# A minibinder for a ChaN domain protein, variant by variant

The target was a bacterial haem-binding uptake Tiki superfamily ChaN domain-containing protein.

Target sequence: MIQEYSFGKIKIDDNEYNHDVQLMAGEVMPWRRAESHFFTQDELIGVIKGRTPKIIVIGNGHDGVMKVDQKVVDYCHENNIELKMDITGRAKDIYNELDEQKKEVLGLFHLTC

Starting binder: QDLSPELAAAVSEIRYDGRWHRLERVGDDPQAARFEFDGETFRARLRETARGNHYVEVEDPRGTITARAYELRGENQ

Here is the predicted structure of the unmutated complex.
Amino acid sequence: MIQEYSFGKIKIDDNEYNHDVQLMAGEVMPWRRAESHFFTQDELIGVIKGRTPKIIVIGNGHDGVMKVDQKVVDYCHENNIELKMDITGRAKDIYNELDEQKKEVLGLFHLTC
Amino acid sequence: QDLSPELAAAVSEIRYDGRWHRLERVGDDPQAARFEFDGETFRARLRETARGNHYVEVEDPRGTITARAYELRGENQ
């Protein structure tokens, strides 16, 4: 469960992280991209590897500065994945609600701009 | 990418939360539409993939964007 978020910092299950994170079913992993403000299809494929999310929630930053390539959105549709995008402060609440409902949701959270 | 203008112009309704809603175009752009749900304005962008599969990006009043295969229909459906 995501407990707190502020610029550059997220608290999940009593642990604080100061880097971008992936979250699914209680597992937290780093979310690394070639460019801080851009997310690509190839990077999405690498992130999903070995998992079968039905929903992906993307927090695109405190101020929404991270751009999600249209190819990411296309890929999700082609693979029957519902994609939700918002600023990270709201995206964390969306993720928590879906996870509490036992949805197969993968959260991707950009913590800074 | 945006849905072709001719296909976009033929779409008149979106199914949202189990009900059909009339799409109204925003300006001269056939791919950009809006609809009313629960007394609030939602925005819809009609999209297609490189393979020609159609989907919609729906923005709710808070600004959350959901992209999925929302059901669409034209005047005769």

All structures and outcomes described here are computed predictions that have not been checked by experiment.

## 1. Ile65 to Glu

The first substitution was Ile65 to Glu, in the binder's sixth strand. The isoleucine paired backbone to backbone with target Met85 and rested its side chain against that residue.

Next to the reference, meaning the best design so far and at this point the starting binder, the variant was predicted to bind far worse. It could not be placed reliably on the target. Glutamate can make the same backbone bond, so the likely trouble was a charge pressed against a nonpolar methionine, where it would lose water without gaining a partner.

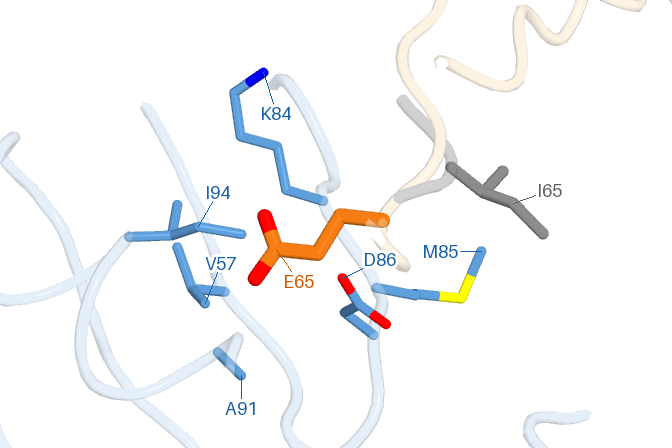
Ile65 to Glu, overlaid on the reference pose near target Lys84, Met85 and Asp86, with the old side chain gray, the new one orange and target residues blue. Dashes in these pictures mark polar contacts in a single prediction; only those that persist from model to model count as bonds in the text.

## 2. Thr66 to His and Ala69 to Tyr

Binder Thr66, on the same strand, lay against target Glu82 and Lys84 and hydrogen-bonded to the lysine. Ala69, in the following loop, only grazed target His77. They became histidine and tyrosine.

Predicted binding was much weaker than that of the reference, and no dependable complex emerged. Both replacements were larger rings, so crowding was plausible, as was loss of the threonine's hydrogen bond. Their effects could not be separated.

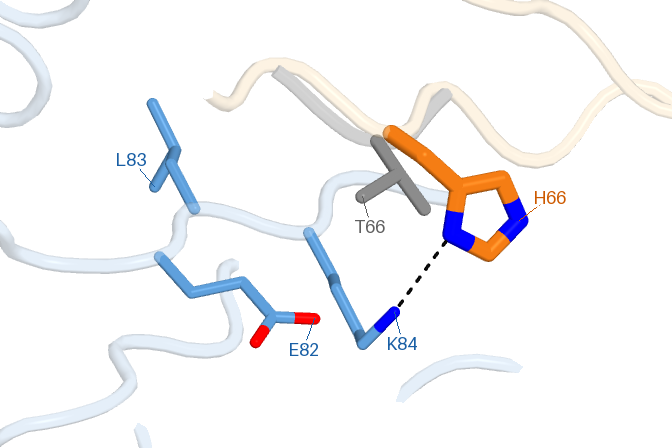
Thr66 to His beside target Glu82, Leu83 and Lys84.

## 3. Glu48 to Lys, Thr66 to Val and Ala67 to Tyr

This variant combined Glu48 to Lys, Thr66 to Val and Ala67 to Tyr. Glu48, on the binder's fourth strand, brushed target Asp74. Thr66 held its hydrogen bond to target Lys84, and Ala67 paired through its backbone with target Leu83.

The variant was predicted to bind far less strongly, and its position on the target was uncertain. Valine keeps threonine's shape but lacks the hydroxyl, while tyrosine needs much more room than alanine. Either could have disturbed the strand pairing, though no single substitution could be blamed.

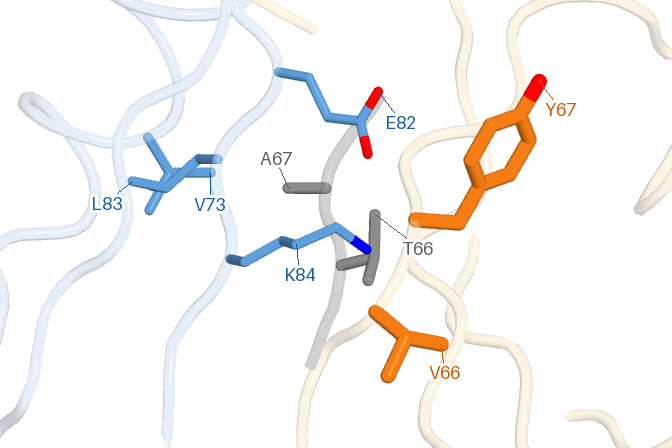
Ala67 to Tyr and Thr66 to Val, overlaid on the reference pose near target Val73, Glu82, Leu83 and Lys84.

## 4. Arg51 to Tyr, Asn53 to Met and Ala67 to Leu

Binder Arg51, in a loop, and Asn53, on the fifth strand, both contacted target Glu78, the asparagine with a hydrogen bond. They became tyrosine and methionine, while Ala67, the backbone partner of target Leu83, became leucine.

Together these substitutions were predicted to impair binding severely, leaving no well-defined pose. The variant took polar partners away from an acidic residue and added bulk where the strands met, and either might have been enough.

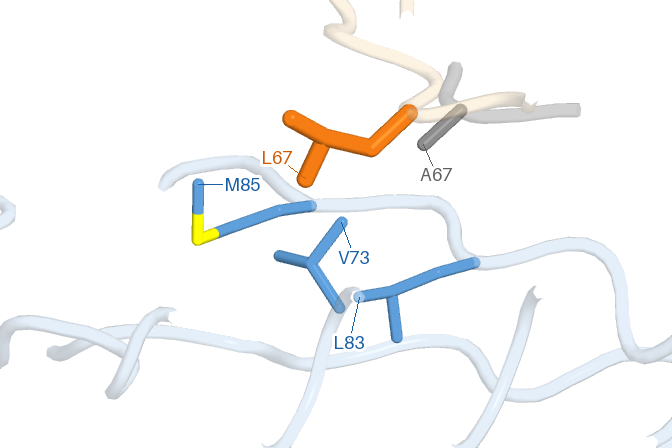
Ala67 to Leu near target Val73, Leu83 and Met85.

## 5. Ala69 to Val

Here Ala69 to Val was the only substitution, at the binder loop position that lightly touched target His77.

Compared with the reference, this variant was predicted to bind far worse, with no reliable placement. So faint a contact did not explain so large a loss. Valine branches right beside the backbone and may have suited the loop's conformation poorly.

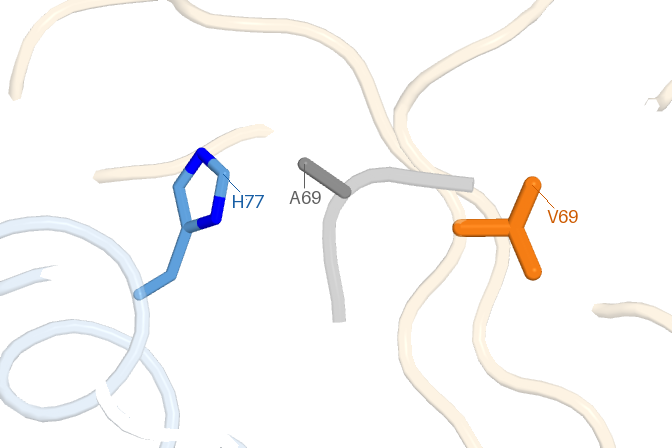
Ala69 to Val, overlaid on the reference pose beside target His77.

## 6. Arg51 to Tyr

Arg51 to Tyr was next tested alone. The binder's arginine had lain against target Glu78.

The variant's computed binding was much weaker than that of the reference, and the complex was again poorly defined. A stiff aromatic ring was probably a poor replacement for a flexible, positive side chain beside a carboxylate. This substitution could by itself have accounted for variant 4, which therefore said little about its other two positions.

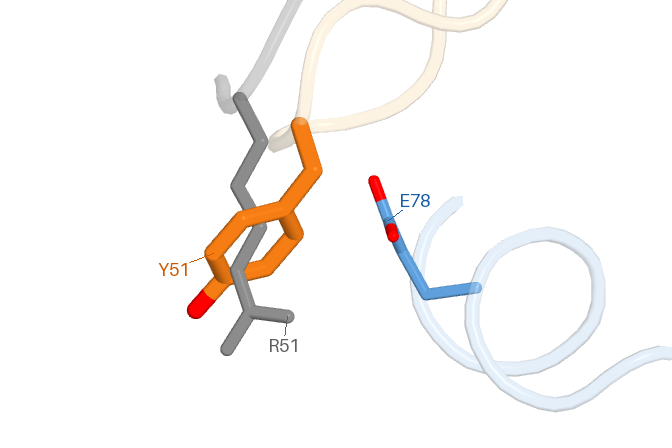
Arg51 to Tyr, overlaid on the reference pose beside target Glu78.

## 7. Glu57 to Met

Glu57, on the binder's fifth strand, hydrogen-bonded to Gln70 in a target helix. It was changed to methionine.

The variant was predicted to bind more strongly, and it became the reference. Met57 gave up the hydrogen bond and made only light contact with target Gln70, Val73 and Met85. The latter two are nonpolar, so a flexible, uncharged side chain probably suited the spot better than a carboxylate. The bond to glutamine may not have repaid the cost of keeping a charge there.

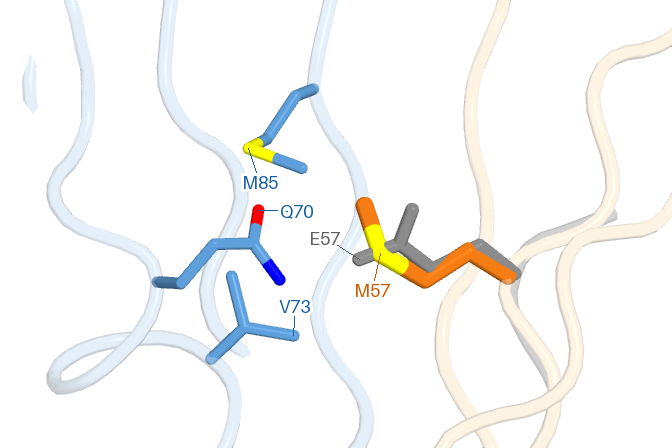
Glu57 to Met near target Gln70, Val73 and Met85.

## 8. Arg62 to Ala

Binder Arg62, in the loop before the sixth strand, hydrogen-bonded through its backbone to target Arg90. The substitution trimmed it to alanine.

Arg62 to Ala impaired the modelled binding and was not kept. The backbone bond survived, so the contacts did not explain the loss. The long side chain may have supported the loop or helped cover the edge of the interface.

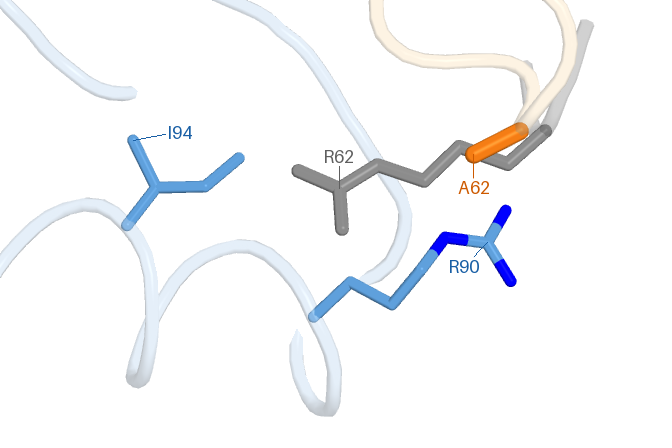
Arg62 to Ala near target Arg90 and Ile94.

## 9. Thr64 to Gln and Arg68 to Asn

These substitutions flanked the paired stretch of the binder's sixth strand. Thr64, which hydrogen-bonded to target Asp86, became glutamine, and Arg68, which leaned on target Glu82, became asparagine.

Next to the reference, the variant was predicted to bind far worse and had no trustworthy pose. Glutamine would hold its polar group farther out than threonine, and asparagine lacks arginine's reach and charge. Polarity alone was apparently not enough for at least one of these acidic partners.

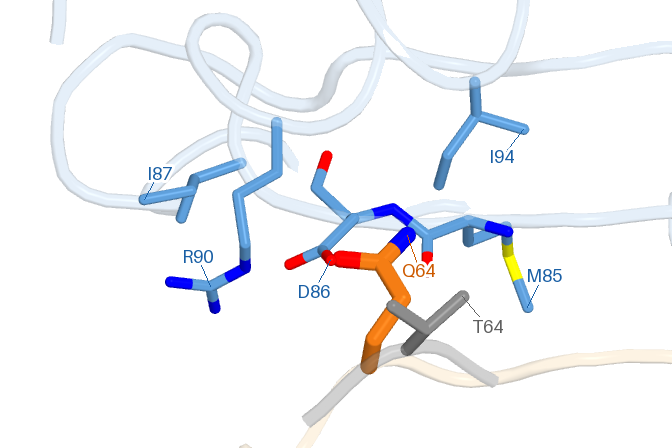
Thr64 to Gln, overlaid on the reference pose near target Met85, Asp86 and Arg90.

## 10. Arg51 to Ser and Arg62 to Ala

Two binder loop arginines were shortened together: Arg51, against target Glu78, to serine, and Arg62, whose backbone bonded to target Arg90, to alanine.

Predicted binding was weaker than that of the reference. Ser51 hydrogen-bonded to Glu78, and Ala62 kept the backbone bond. Since Arg62 to Ala was already unfavorable alone, serine was not necessarily at fault. The complex stayed well defined, as it had not with tyrosine, suggesting that position 51 tolerated a small polar residue better than a ring.

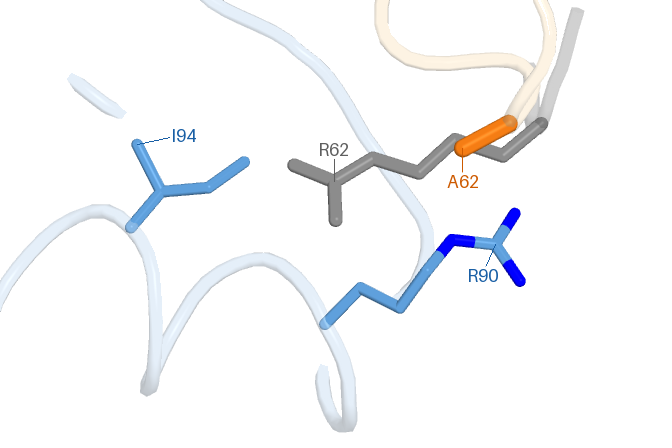
Arg62 to Ala near target Arg90 and Ile94.

## 11. Thr49 to Tyr and Ala67 to Met

Thr49, on the binder's fourth strand, sat against target Asp74 and Glu78 and hydrogen-bonded to the latter. It became tyrosine, while Ala67, paired with target Leu83, became methionine.

The variant was expected to bind far less strongly, and no convincing complex was found. Tyrosine's hydroxyl lies too far out to stand in easily for threonine's. Every enlargement of Ala67 had now accompanied a large loss, which hinted at limited room, but none had been tested alone.

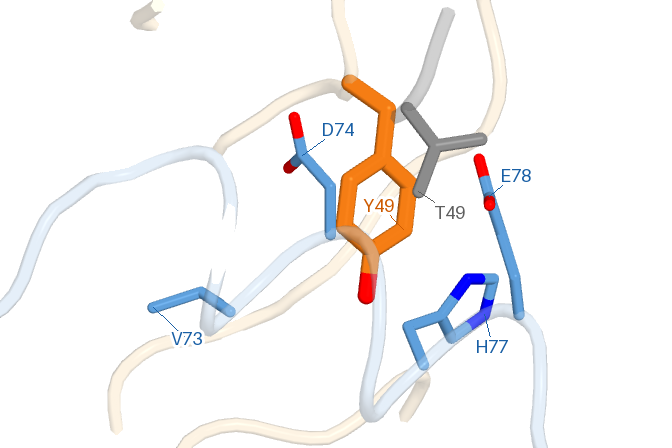
Thr49 to Tyr near target Val73, Asp74, His77 and Glu78.

## 12. Glu48 to Lys and Ala69 to Pro

Binder Glu48, which had no persistent target contact in this reference, became lysine. Ala69, just touching target His77, became proline.

The pair was predicted to improve binding, and both were carried into the new reference. Pro69 settled against His77, while Lys48 made no lasting contact. Proline restricts the backbone and may have held the loop in a useful shape, which would explain why it was accepted where valine was not. Lysine might also have helped from a distance, given the acidic target residues nearby, so the credit could not be divided.

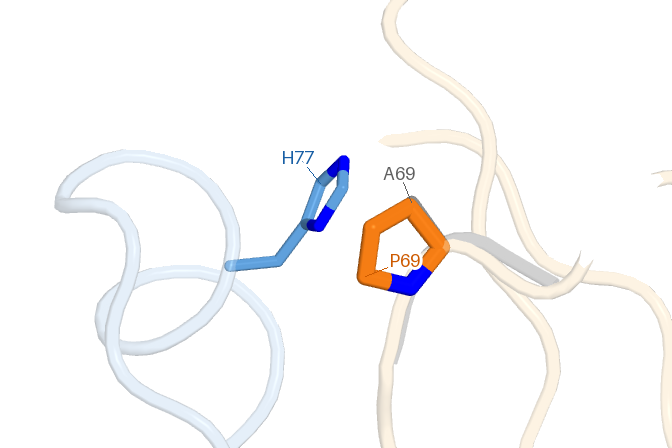
Ala69 to Pro beside target His77.

## 13. His54 to Gln, Met57 to Tyr and Arg62 to Gln

Binder His54 and Arg62, whose backbones bonded to target His77 and Arg90 respectively, both became glutamine. Met57, now resting on target Val73, became tyrosine.

Relative to the reference, this variant was predicted to bind far worse, and its placement was unreliable. A rigid ring may not have fitted where methionine could bend, but removing Arg62 had been costly before, and the cause remained unresolved.

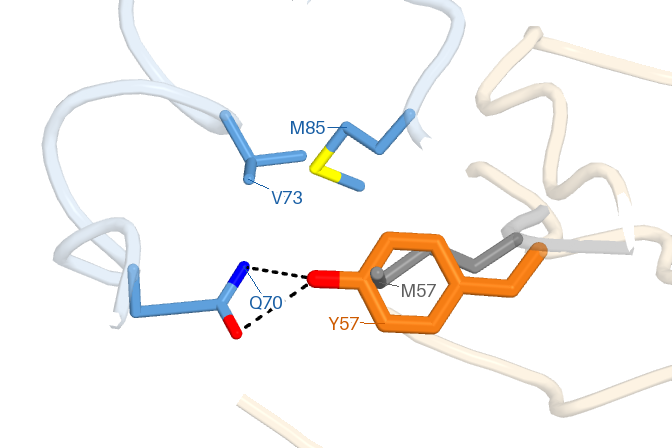
Met57 to Tyr near target Gln70, Val73 and Met85.

## 14. Gln31 to Asn, His54 to Ile and Gly74 to Leu

The substitutions were Gln31 to Asn in a binder loop, His54 to Ile on the fifth strand and Gly74 to Leu on the seventh. Only His54 had a steady target contact, its backbone bond to His77.

Computed binding was much stronger than that of the reference, and all three were carried forward. Asn31 and Leu74 made no steady target contact, and Ile54 merely skimmed His77, but other contacts shifted. Binder Arg47 gained a hydrogen bond to target Gln70, binder Tyr55 exchanged its bond to Gln70 for one to the backbone of target Asp74, and Pro69 eased away from His77. The benefit was probably indirect. Isoleucine and leucine both suit strands, glycine much less so, and a steadier sheet may have presented its side chains better.

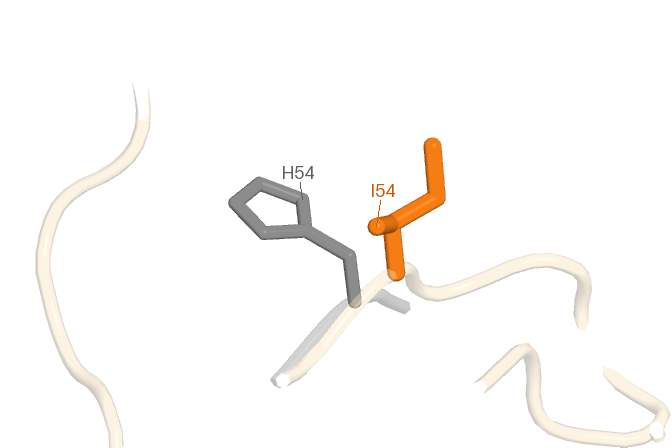
His54 to Ile, with no target residue close enough to be drawn.

## 15. Ile54 to His

Binder Ile54, in slight contact with target His77, was returned to histidine, leaving Asn31 and Leu74 in place.

The variant was predicted to bind less strongly, so isoleucine stayed. The backbone bond to His77 reappeared, and Arg47, Tyr55 and Pro69 reverted to their earlier contacts. This tied the rearrangement to position 54 and suggested that isoleucine helped through its effect on neighboring residues. The loss was more moderate than the preceding gain, so Asn31 or Leu74 may also have contributed.

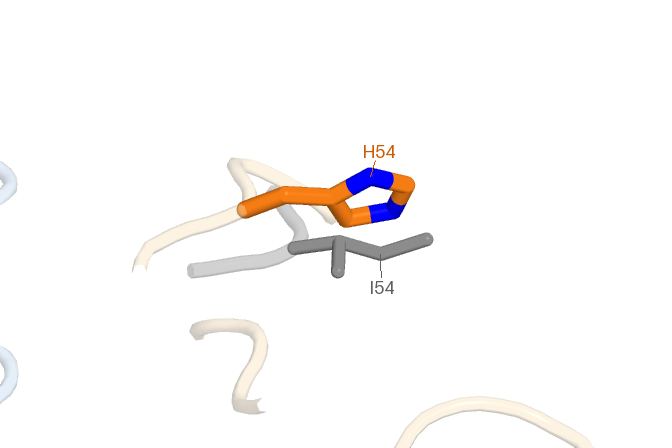
Ile54 to His, with no target residue near enough to be shown.

## 16. Met57 to Leu and Arg62 to Trp

Binder Met57, against target Val73, became leucine. Arg62 became tryptophan; in this reference it lay along target Arg90, despite their like charges, as well as making its backbone bond.

These substitutions were predicted to impair binding. Leu57 still contacted Val73, and Trp62 kept the backbone bond but no longer lay against Arg90. Relieving the apparent repulsion brought no net gain, perhaps because the contact between the arginines was useful. Leucine's branched shape could also have been responsible.

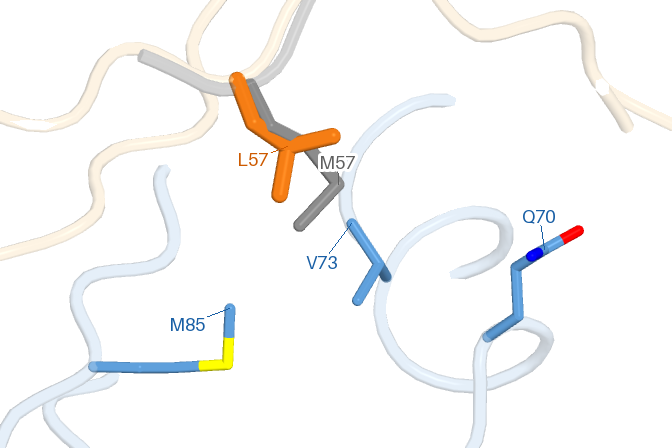
Met57 to Leu near target Gln70, Val73 and Met85.

## 17. Arg47 to Lys and Arg68 to Leu

Arg47, on the binder's fourth strand, lay against target Gln70, hydrogen-bonded to it and formed a salt bridge with target Asp74. Binder Arg68 contacted target Glu82 and formed a salt bridge with it. They became lysine and leucine, respectively.

Next to the reference, the variant was predicted to bind far worse. Both new residues still touched the target, but the salt bridges and the hydrogen bond were gone. Binder Tyr55 switched from the Asp74 backbone to Gln70 and Pro69 returned to His77, while Met57 and Arg62 no longer rested against Val73 and Arg90. Lysine kept the charge but apparently could not span two partners as arginine's broad guanidinium group did, and leucine offered Glu82 no charge. Either loss could have dominated.

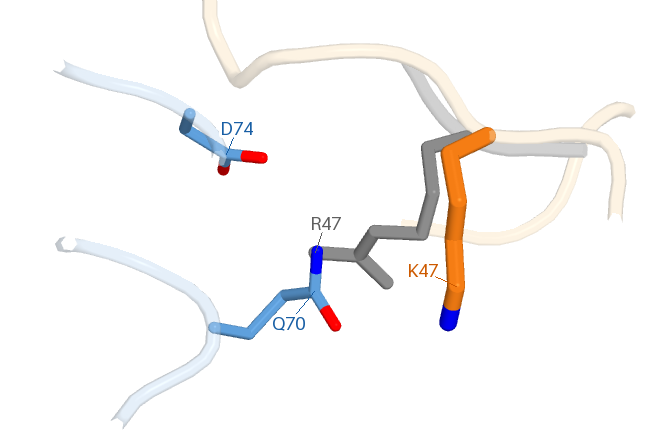
Arg47 to Lys beside target Gln70 and Asp74.

## The resulting binder and what the target favored

The best design was variant 14, which carried Gln31 to Asn, Glu48 to Lys, His54 to Ile, Glu57 to Met, Ala69 to Pro and Gly74 to Leu. It had a confidently modelled interface and was predicted to bind far better than the starting binder.

Final binder: QDLSPELAAAVSEIRYDGRWHRLERVGDDPNAARFEFDGETFRARLRKTARGNIYVMVEDPRGTITARPYELRLENQ

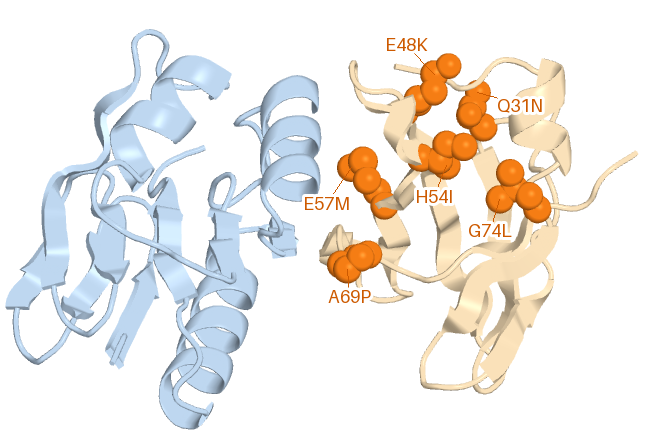
The final complex, with the target pale blue, the binder pale orange and the side chains that differ from the start shown as orange spheres.

The predictions favored a binder that paired a strand with target Leu83 and Met85 through the backbones of its residues 67 and 65. The clearest side-chain preference there was nonpolar isoleucine over glutamate at 65. The best design also kept a small alanine at 67, threonines at 64 and 66 to hydrogen-bond with target Asp86 and Lys84, and Arg68 opposite target Glu82, although these were only ever changed in combination. Binder Arg62, beside target Arg90, was preferred to alanine.

Along the target helix, the favored arrangement had binder Arg47 bridging Gln70 and Asp74, Thr49 and Arg51 meeting Glu78, and Tyr55 lying across Val73, Asp74 and His77. Position 57 did better with flexible, nonpolar methionine than with glutamate near target Val73, and position 54 with strand-forming isoleucine than with histidine, though each gave up a hydrogen bond.

The predictions argued most directly against an acidic residue at binder position 57 or 65, tyrosine at 51 and valine at 69, where proline was accepted. More tentatively, they discouraged adding bulk to the paired strand or removing the arginines that met the target's carboxylates.